# Shaping a minibinder against a Cellulomonas Fido domain protein

An arginine projects from a strand of the target, a Fido domain-containing protein from Cellulomonas, placing a positive charge beside a largely nonpolar helical surface. An 84-residue minibinder is modelled against this site. All structures and binding effects here are computed, and none was measured.

Target sequence: MPTFLGPEDLVAIARAVLGGRPALRDAGALVAAAGQPAATWDGVALYPSLDDQAAALLVSVVSNHPFVDGNERVGWVGVRLFSALNGHRLAMPEDDAVALVLAVADGSARDVPLVAGSLSRHRRATV

Starting binder sequence: MKKYHKEFLKKFKKTIKEFFKDDPDFADKIIEKAEELVKEYKNDADKLYRGMLILIVKILPDEEELIDKLYELVVELYEDMKSN

Here is the predicted structure of the unmutated complex.
Amino acid sequence: MPTFLGPEDLVAIARAVLGGRPALRDAGALVAAAGQPAATWDGVALYPSLDDQAAALLVSVVSNHPFVDGNERVGWVGVRLFSALNGHRLAMPEDDAVALVLAVADGSARDVPLVAGSLSRHRRATV
Amino acid sequence: MKKYHKEFLKKFKKTIKEFFKDDPDFADKIIEKAEELVKEYKNDADKLYRGMLILIVKILPDEEELIDKLYELVVELYEDMKSN
Repeated sequence: MPTFLGPEDLVAIARAVLGGRPALRDAGALVAAAGQPAATWDGVALYPSLDDQAAALLVSVVSNHPFVDGNERVGWVGVRLFSALNGHRLAMPEDDAVALVLAVADGSARDVPLVAGSLSRHRRATV
Repeated sequence: MKKYHKEFLKKFKKTIKEFFKDDPDFADKIIEKAEELVKEYKNDADKLYRGMLILIVKILPDEEELIDKLYELVVELYEDMKSN
């Protein structure tokens, strides 16, 4: 079973990237974003692979804006934390990572399988 | 602090200082954050593990060798804490 982030993990990330206590815009969006990777429908996982789950996390945080500020950075650091917790590392070049996150933020990359494909190309095992 | 906390910090500091020898102020800031995490969570393996991983993943993605080494150290610390 994958190790998933909770809402408290997203808050800890936001605190780290902003350098202080994050301001929540929508607590419901925070809980939903943290829960999205593990979501099921009729007992079946909506996001069966680690890359699908990471993509769901990124899209949910970036698109639903649980925080007043820093959602893009929280989303990206969150995907990296998720990968690390599951024995992997994202070796995505910075320019590619920025482009992916911006595409998610402007709505041009909302397709979870497409985002998952981008993540998969750069995922490496750490141990 | 237990022996394994001190050993972790020693190896962490060495790794950070060697990798960032051209930016000692940045290295010192990273080391200070790691020391704070260990002090705060020395009795909570899960929180220390996640806090250290958050610190590590904020380091740039192109630093593959550094991240792999630091991840190895953090996993070792976690396992030592869970076993003792």

That arginine, target R89, initially pairs with E64 and D68 on the binder's helix 4. The binder's helix 3 lies across target A12, I13, A16, L81, A84 and L85, with D9 and R80 alongside. Each step mutates the incumbent, the best design so far, and is compared with it. Mutations carry forward only when the variant becomes the new incumbent.

## Step 1. P61D, E64W and Y71V

Binder P61, in a loop, grazes target M92. On helix 4, E64 forms a salt bridge with target R89, and Y71 rests against A84 and T126. Mutating all three is predicted to weaken binding. No reliable pose emerges, but losing the charge pair or the aromatic packing could be responsible.

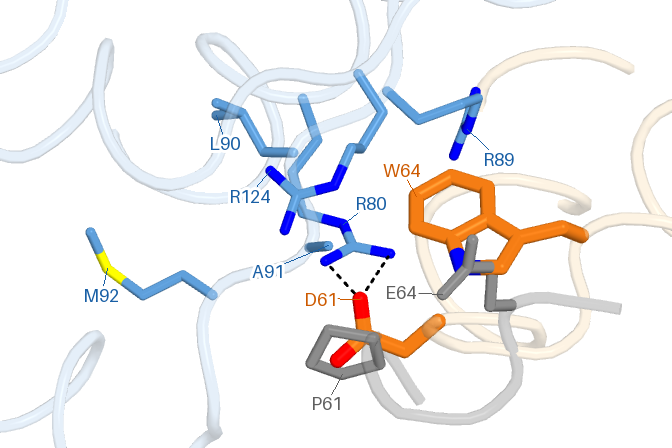
E64W and P61D near target R80, R89 and M92, with old side chains gray, new ones orange and target residues blue. The close-ups each come from a single predicted structure, whose polar contacts are dashed; a bond that most other predictions lack is treated as absent in the text.

## Step 2. L60V

The binder's loop residue L60 only brushes target R80. With valine there, predicted binding is essentially unchanged, and the incumbent stays. The shorter side chain makes no lasting target contact, suggesting that the leucine's contact contributes little.

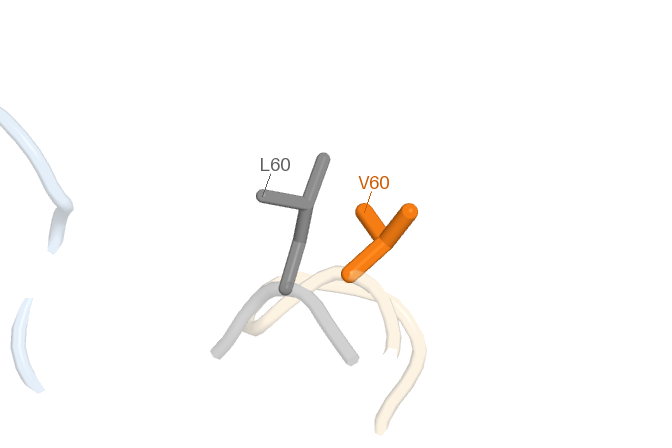
L60V, with no target residue near enough to be drawn.

## Step 3. Y71T

Threonine replaces the helix 4 tyrosine that lies against target A84 and T126. The variant is expected to be a weaker binder. Its placement is uncertain, though a small, branched side chain probably cannot cover the surface that the ring does.

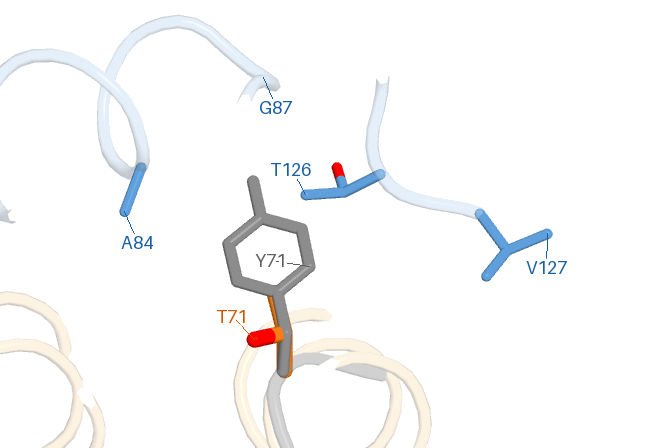
Y71T beside target A84 and T126.

## Step 4. D62A, E64A and D68A

Three binder acids become alanine: loop residue D62, which skims target M92 and E94, and E64 and D68, both paired with R89. The modelled interface deteriorates sharply. No dependable pose results. Stripping so much negative charge opposite an arginine is a likely cause, although the individual effects cannot be separated.

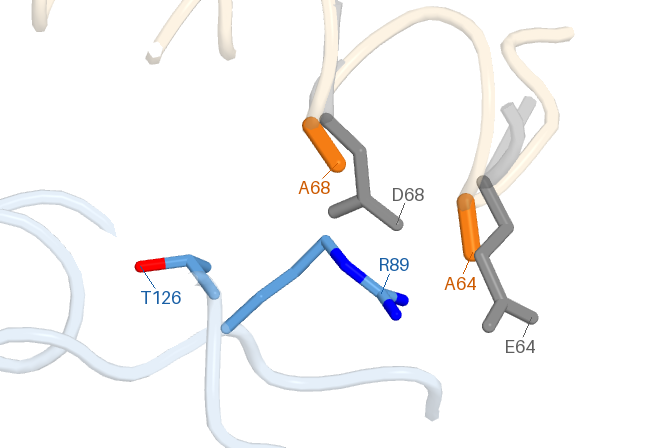
E64A and D68A near target R89 and T126, with the variant laid onto the earlier design's pose.

## Step 5. R50I, K58F and P61N

On helix 3, R50 pairs with target D9 and touches L85, while K58 lies against target A16 and hydrogen-bonds to its backbone. P61 lightly meets target M92. Together, the mutations are predicted to weaken binding. The new contacts are unresolved, but isoleucine cannot keep the salt bridge to D9, which may contribute.

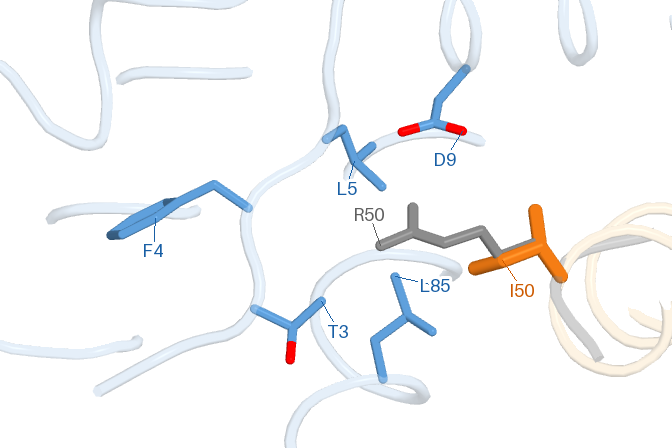
R50I near target F4, D9 and L85.

## Step 6. P61A

Alanine replaces the loop proline, which has only a glancing contact with target M92. The modelled interface holds about level, so the mutation is not kept. A61 gains a backbone hydrogen bond to target R80, apparently without net benefit.

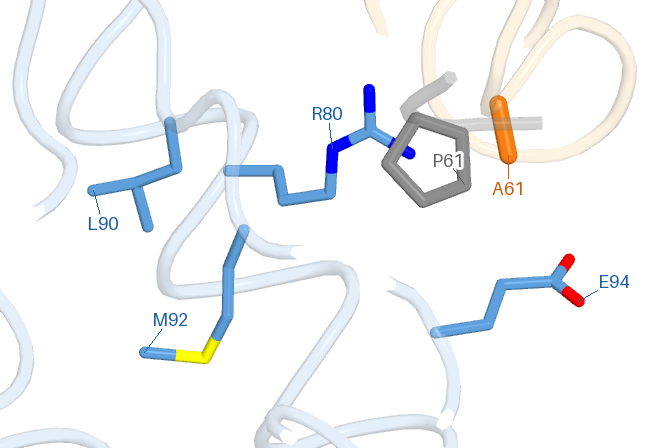
P61A near target R80 and M92.

## Step 7. R50Y, V57W and I59W

Three aromatic residues enter helix 3. Beforehand, R50 contacts target D9 and L85, V57 meets target R80 through packing and a backbone hydrogen bond, and I59 has no stable partner on the target. This variant is expected to be a much weaker binder. It cannot be placed with confidence; crowding at position 57 and loss of the D9 salt bridge are both plausible causes.

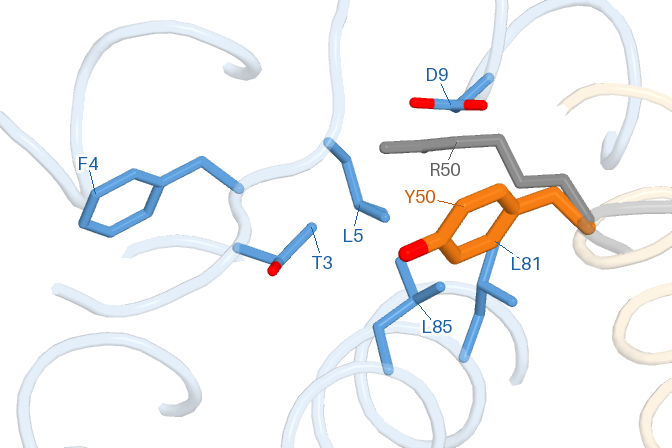
R50Y near target D9, L81 and L85, with the variant laid onto the earlier design's pose.

## Step 8. Y71F

This mutation removes only the hydroxyl from binder Y71, which sits against target A84 and T126. It is predicted to weaken binding greatly, and no trustworthy pose remains. The hydroxyl seems to matter, but the contacts explain neither its role nor why phenylalanine fares worse than threonine.

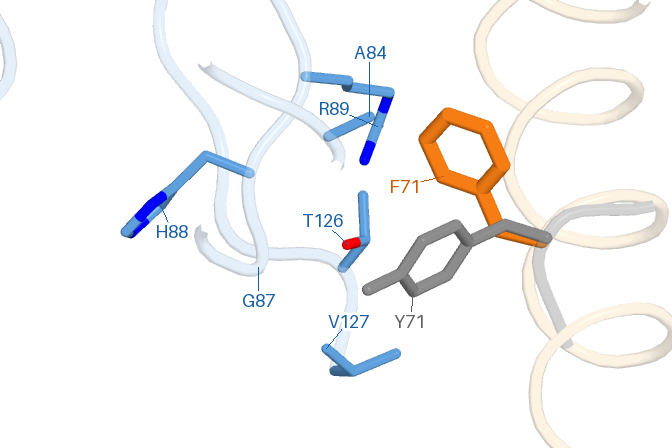
Y71F among target A84, H88, R89 and T126.

## Step 9. Y49R, V57I and I67M

On helix 3, Y49 touches target L85 and V57 engages R80. On helix 4, I67 scarcely reaches target R80 and R89. With the three mutations, the modelled interface improves greatly, and the variant becomes the incumbent.

R49 still touches L85. I57 keeps the R80 contacts and adds target V77 and L81, while M67 settles against R89. Elsewhere, binder D62 gains a salt bridge to R80 and E64 loses its bridge to R89. Fuller nonpolar packing probably helps, though no single mutation can take the credit.

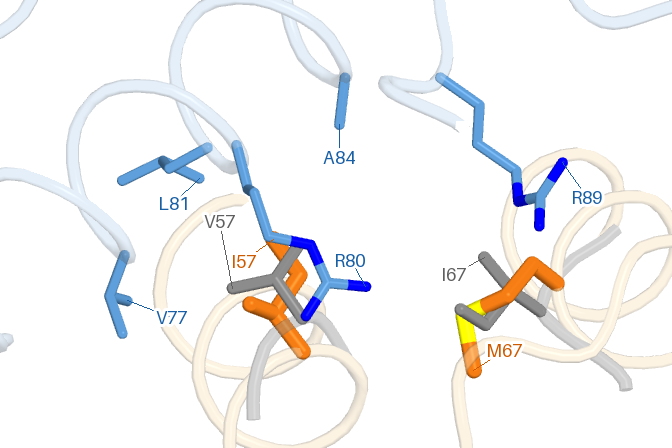
V57I and I67M against target V77, R80, L81 and R89.

## Step 10. L53F and E64D

Binder L53 covers target L81, A84 and L85 from helix 3, and E64 now pairs with target R124. The double mutant is expected to be a stronger binder and takes over as incumbent.

F53 meets the same three residues, while D64 bridges both R89 and R124. Binder D68 also gains R124, although I54 loses target A12 and I57 its backbone hydrogen bond to R80. The gain may come from the broader nonpolar side chain, better placed charges, or both.

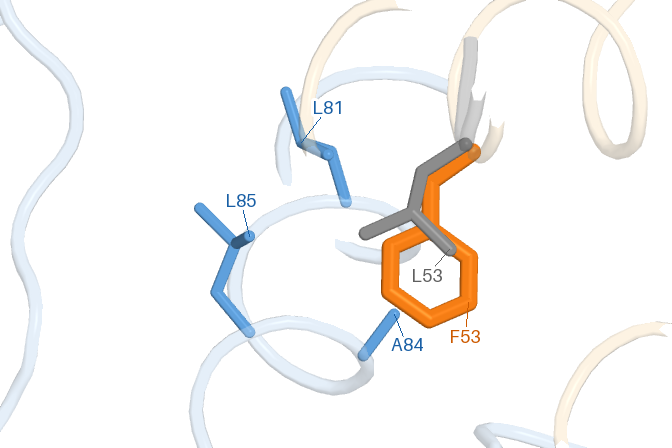
L53F against target L81, A84 and L85.

## Step 11. M67R

Arginine replaces the helix 4 methionine lying along target R89. The modelled interface deteriorates severely. R67 hydrogen-bonds to the backbone of target L90 but brings positive charge close to R80 and R89, and binder D62 and D64 lose their bridges to R89 and R124, respectively. Repulsion likely outweighs the new bond.

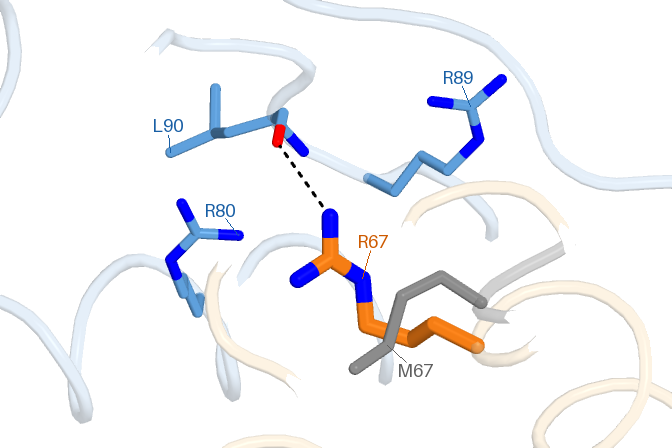
M67R near target R80, R89 and L90.

## Step 12. E63D, M67L and D68A

All three binder positions face target R89: loop residue E63 grazes it, M67 leans on it, and D68 pairs with both it and R124. The combination is predicted to weaken binding. D63 now touches target A91 and P93, and L67 and A68 both contact R89. However, the salt bridges at position 68 vanish, as do those from binder D62 and D64 to R89. This collective loss may explain the decline.

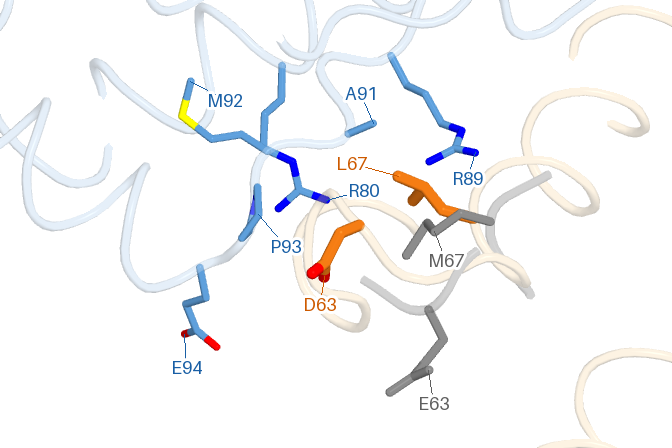
E63D and M67L near target R89, A91 and P93, with the old binder laid onto the new pose.

## Step 13. R50Y

Binder R50 lies against target D9 and L85 and forms a salt bridge with the aspartate. With tyrosine as the sole change, the design is expected to be a far weaker binder. Y50 hydrogen-bonds to D9 and touches L81, but binder F53, I54 and I57 lose contact with target L81, I13 and V77, respectively. The neutral ring appears both to forfeit the charge pair and to unsettle helix 3.

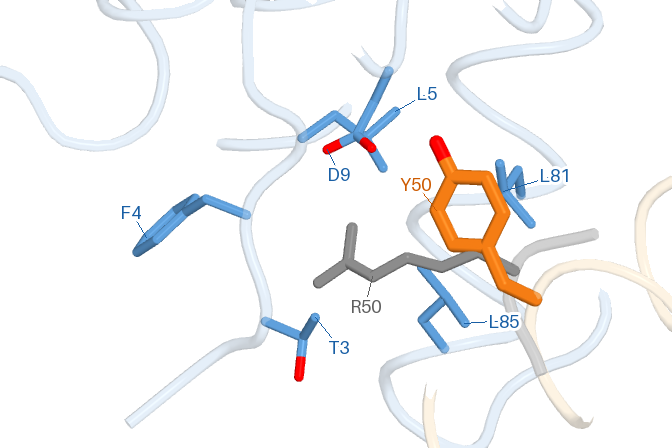
R50Y beside target D9, L81 and L85.

## Step 14. D62N and Y71F

In the incumbent, loop residue D62 bridges target R80 and R89, while Y71 contacts A84, R89 and T126. Changing both makes the modelled interface deteriorate markedly. N62 instead hydrogen-bonds to target E94, F71 retains only A84, and binder D64 and D68 lose R124. Neutralizing the loop acid may hurt, but Y71F alone is very costly in step 8 and could account for much of this result.

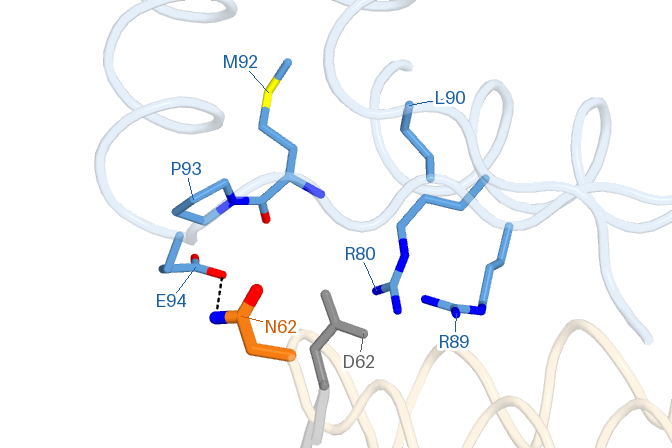
D62N among target R80, R89 and E94.

## Step 15. K58V

On helix 3, K58 now rests against target A16 and V17, with no salt bridge to the target. Substituting valine is predicted to strengthen binding, and the mutation is carried forward. V58 keeps both contacts and adds target V77. Meanwhile, binder D62 gains packing against R80 and Y71 loses T126. A compact hydrocarbon side chain probably suits this nonpolar patch better than a flexible, charged one.

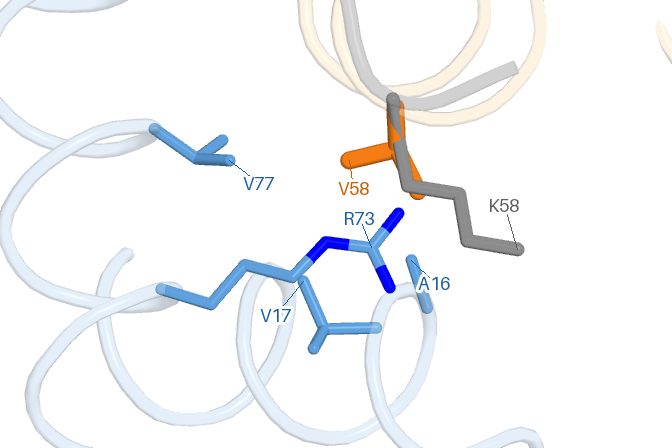
K58V against target A16, V17 and V77.

## Step 16. I54F and M67Y

Rings replace binder I54, which contacts target I13 and L81, and M67, which contacts R89. A much weaker binder is expected. F54 touches A12 and I13 but leaves L81, while Y67 stays on R89. Binder R49, R50 and F53 also lose packing, suggesting that added bulk displaces helix 3, though either mutation could be responsible.

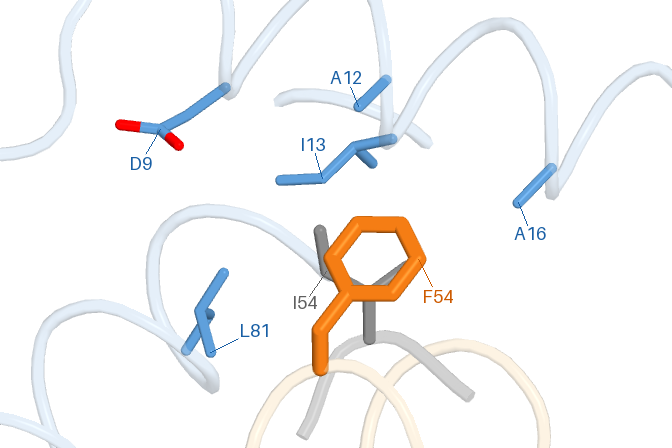
I54F near target A12, I13 and L81.

## Step 17. R49Q, I59N and M67I

Binder R49 touches target L85 and hydrogen-bonds to its backbone, I59 makes no persistent target contact, and M67 lies along R89. Predicted binding is about the same after the mutations, and the incumbent stands. Q49 keeps the L85 packing without the hydrogen bond, N59 remains unengaged, and I67 still meets R89. Preserving the packing may be enough here.

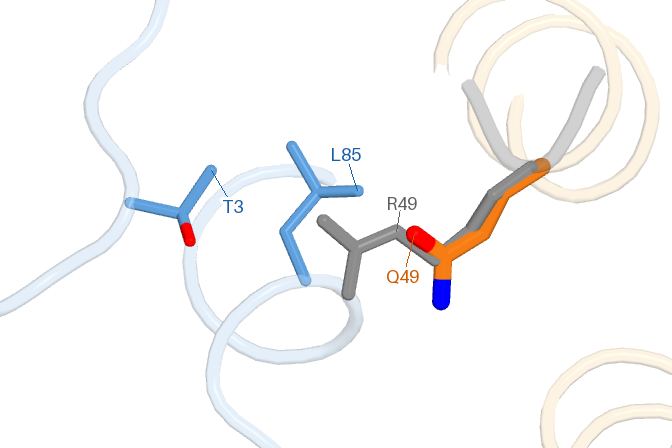
R49Q near target T3 and L85.

## Step 18. D68E

This mutation lengthens the helix 4 acid that pairs with target R89 and R124. The modelled interface is neither clearly better nor worse, so aspartate stays. E68 holds no consistent target contact. The contacts do not explain why that costs so little, although neighbouring binder acids may suffice.

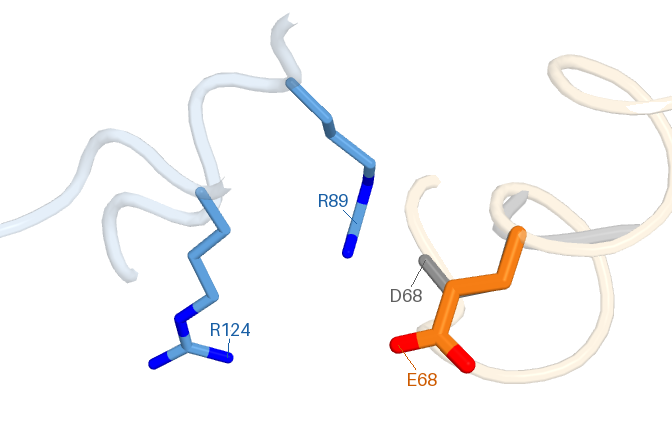
D68E near target R89 and R124.

## The resulting design

The best design overall comes from step 15 and carries Y49R, L53F, V57I, K58V, E64D and I67M. Its interface is confidently modelled, and it is expected to be a far stronger binder than the start.

Final binder sequence: MKKYHKEFLKKFKKTIKEFFKDDPDFADKIIEKAEELVKEYKNDADKLRRGMFILIIVILPDEDELMDKLYELVVELYEDMKSN

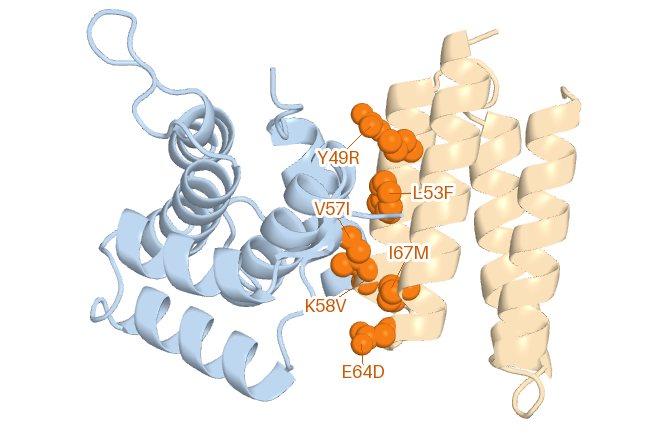
The final complex, with the target pale blue, the binder pale orange and side chains that differ from the start as orange spheres.

## What this target wants from a binder

The predictions favor a closely fitted nonpolar face on helix 3. Binder F53, I54, I57 and V58 together cover target I13, A16, V17, V77, L81 and A84. Beside this face, they favor arginine at binder position 50, paired with target D9. Extra bulk is risky: tyrosine at 50 fares poorly, as do combinations containing phenylalanine at 54 or tryptophan at 57.

Opposite target R80, R89 and R124, the models prefer a cluster of acids, here binder D62, D64 and D68, although not every salt bridge appears necessary. Binder position 67 suits an uncharged side chain such as methionine that can lie along R89, and position 71 favors tyrosine over phenylalanine or threonine. Positions 49, 59, 60 and 61 tolerate some change. On this side of the interface, the predictions argue against stripping away the acids together, removing the hydroxyl of Y71, or placing a positive charge among the target's arginines.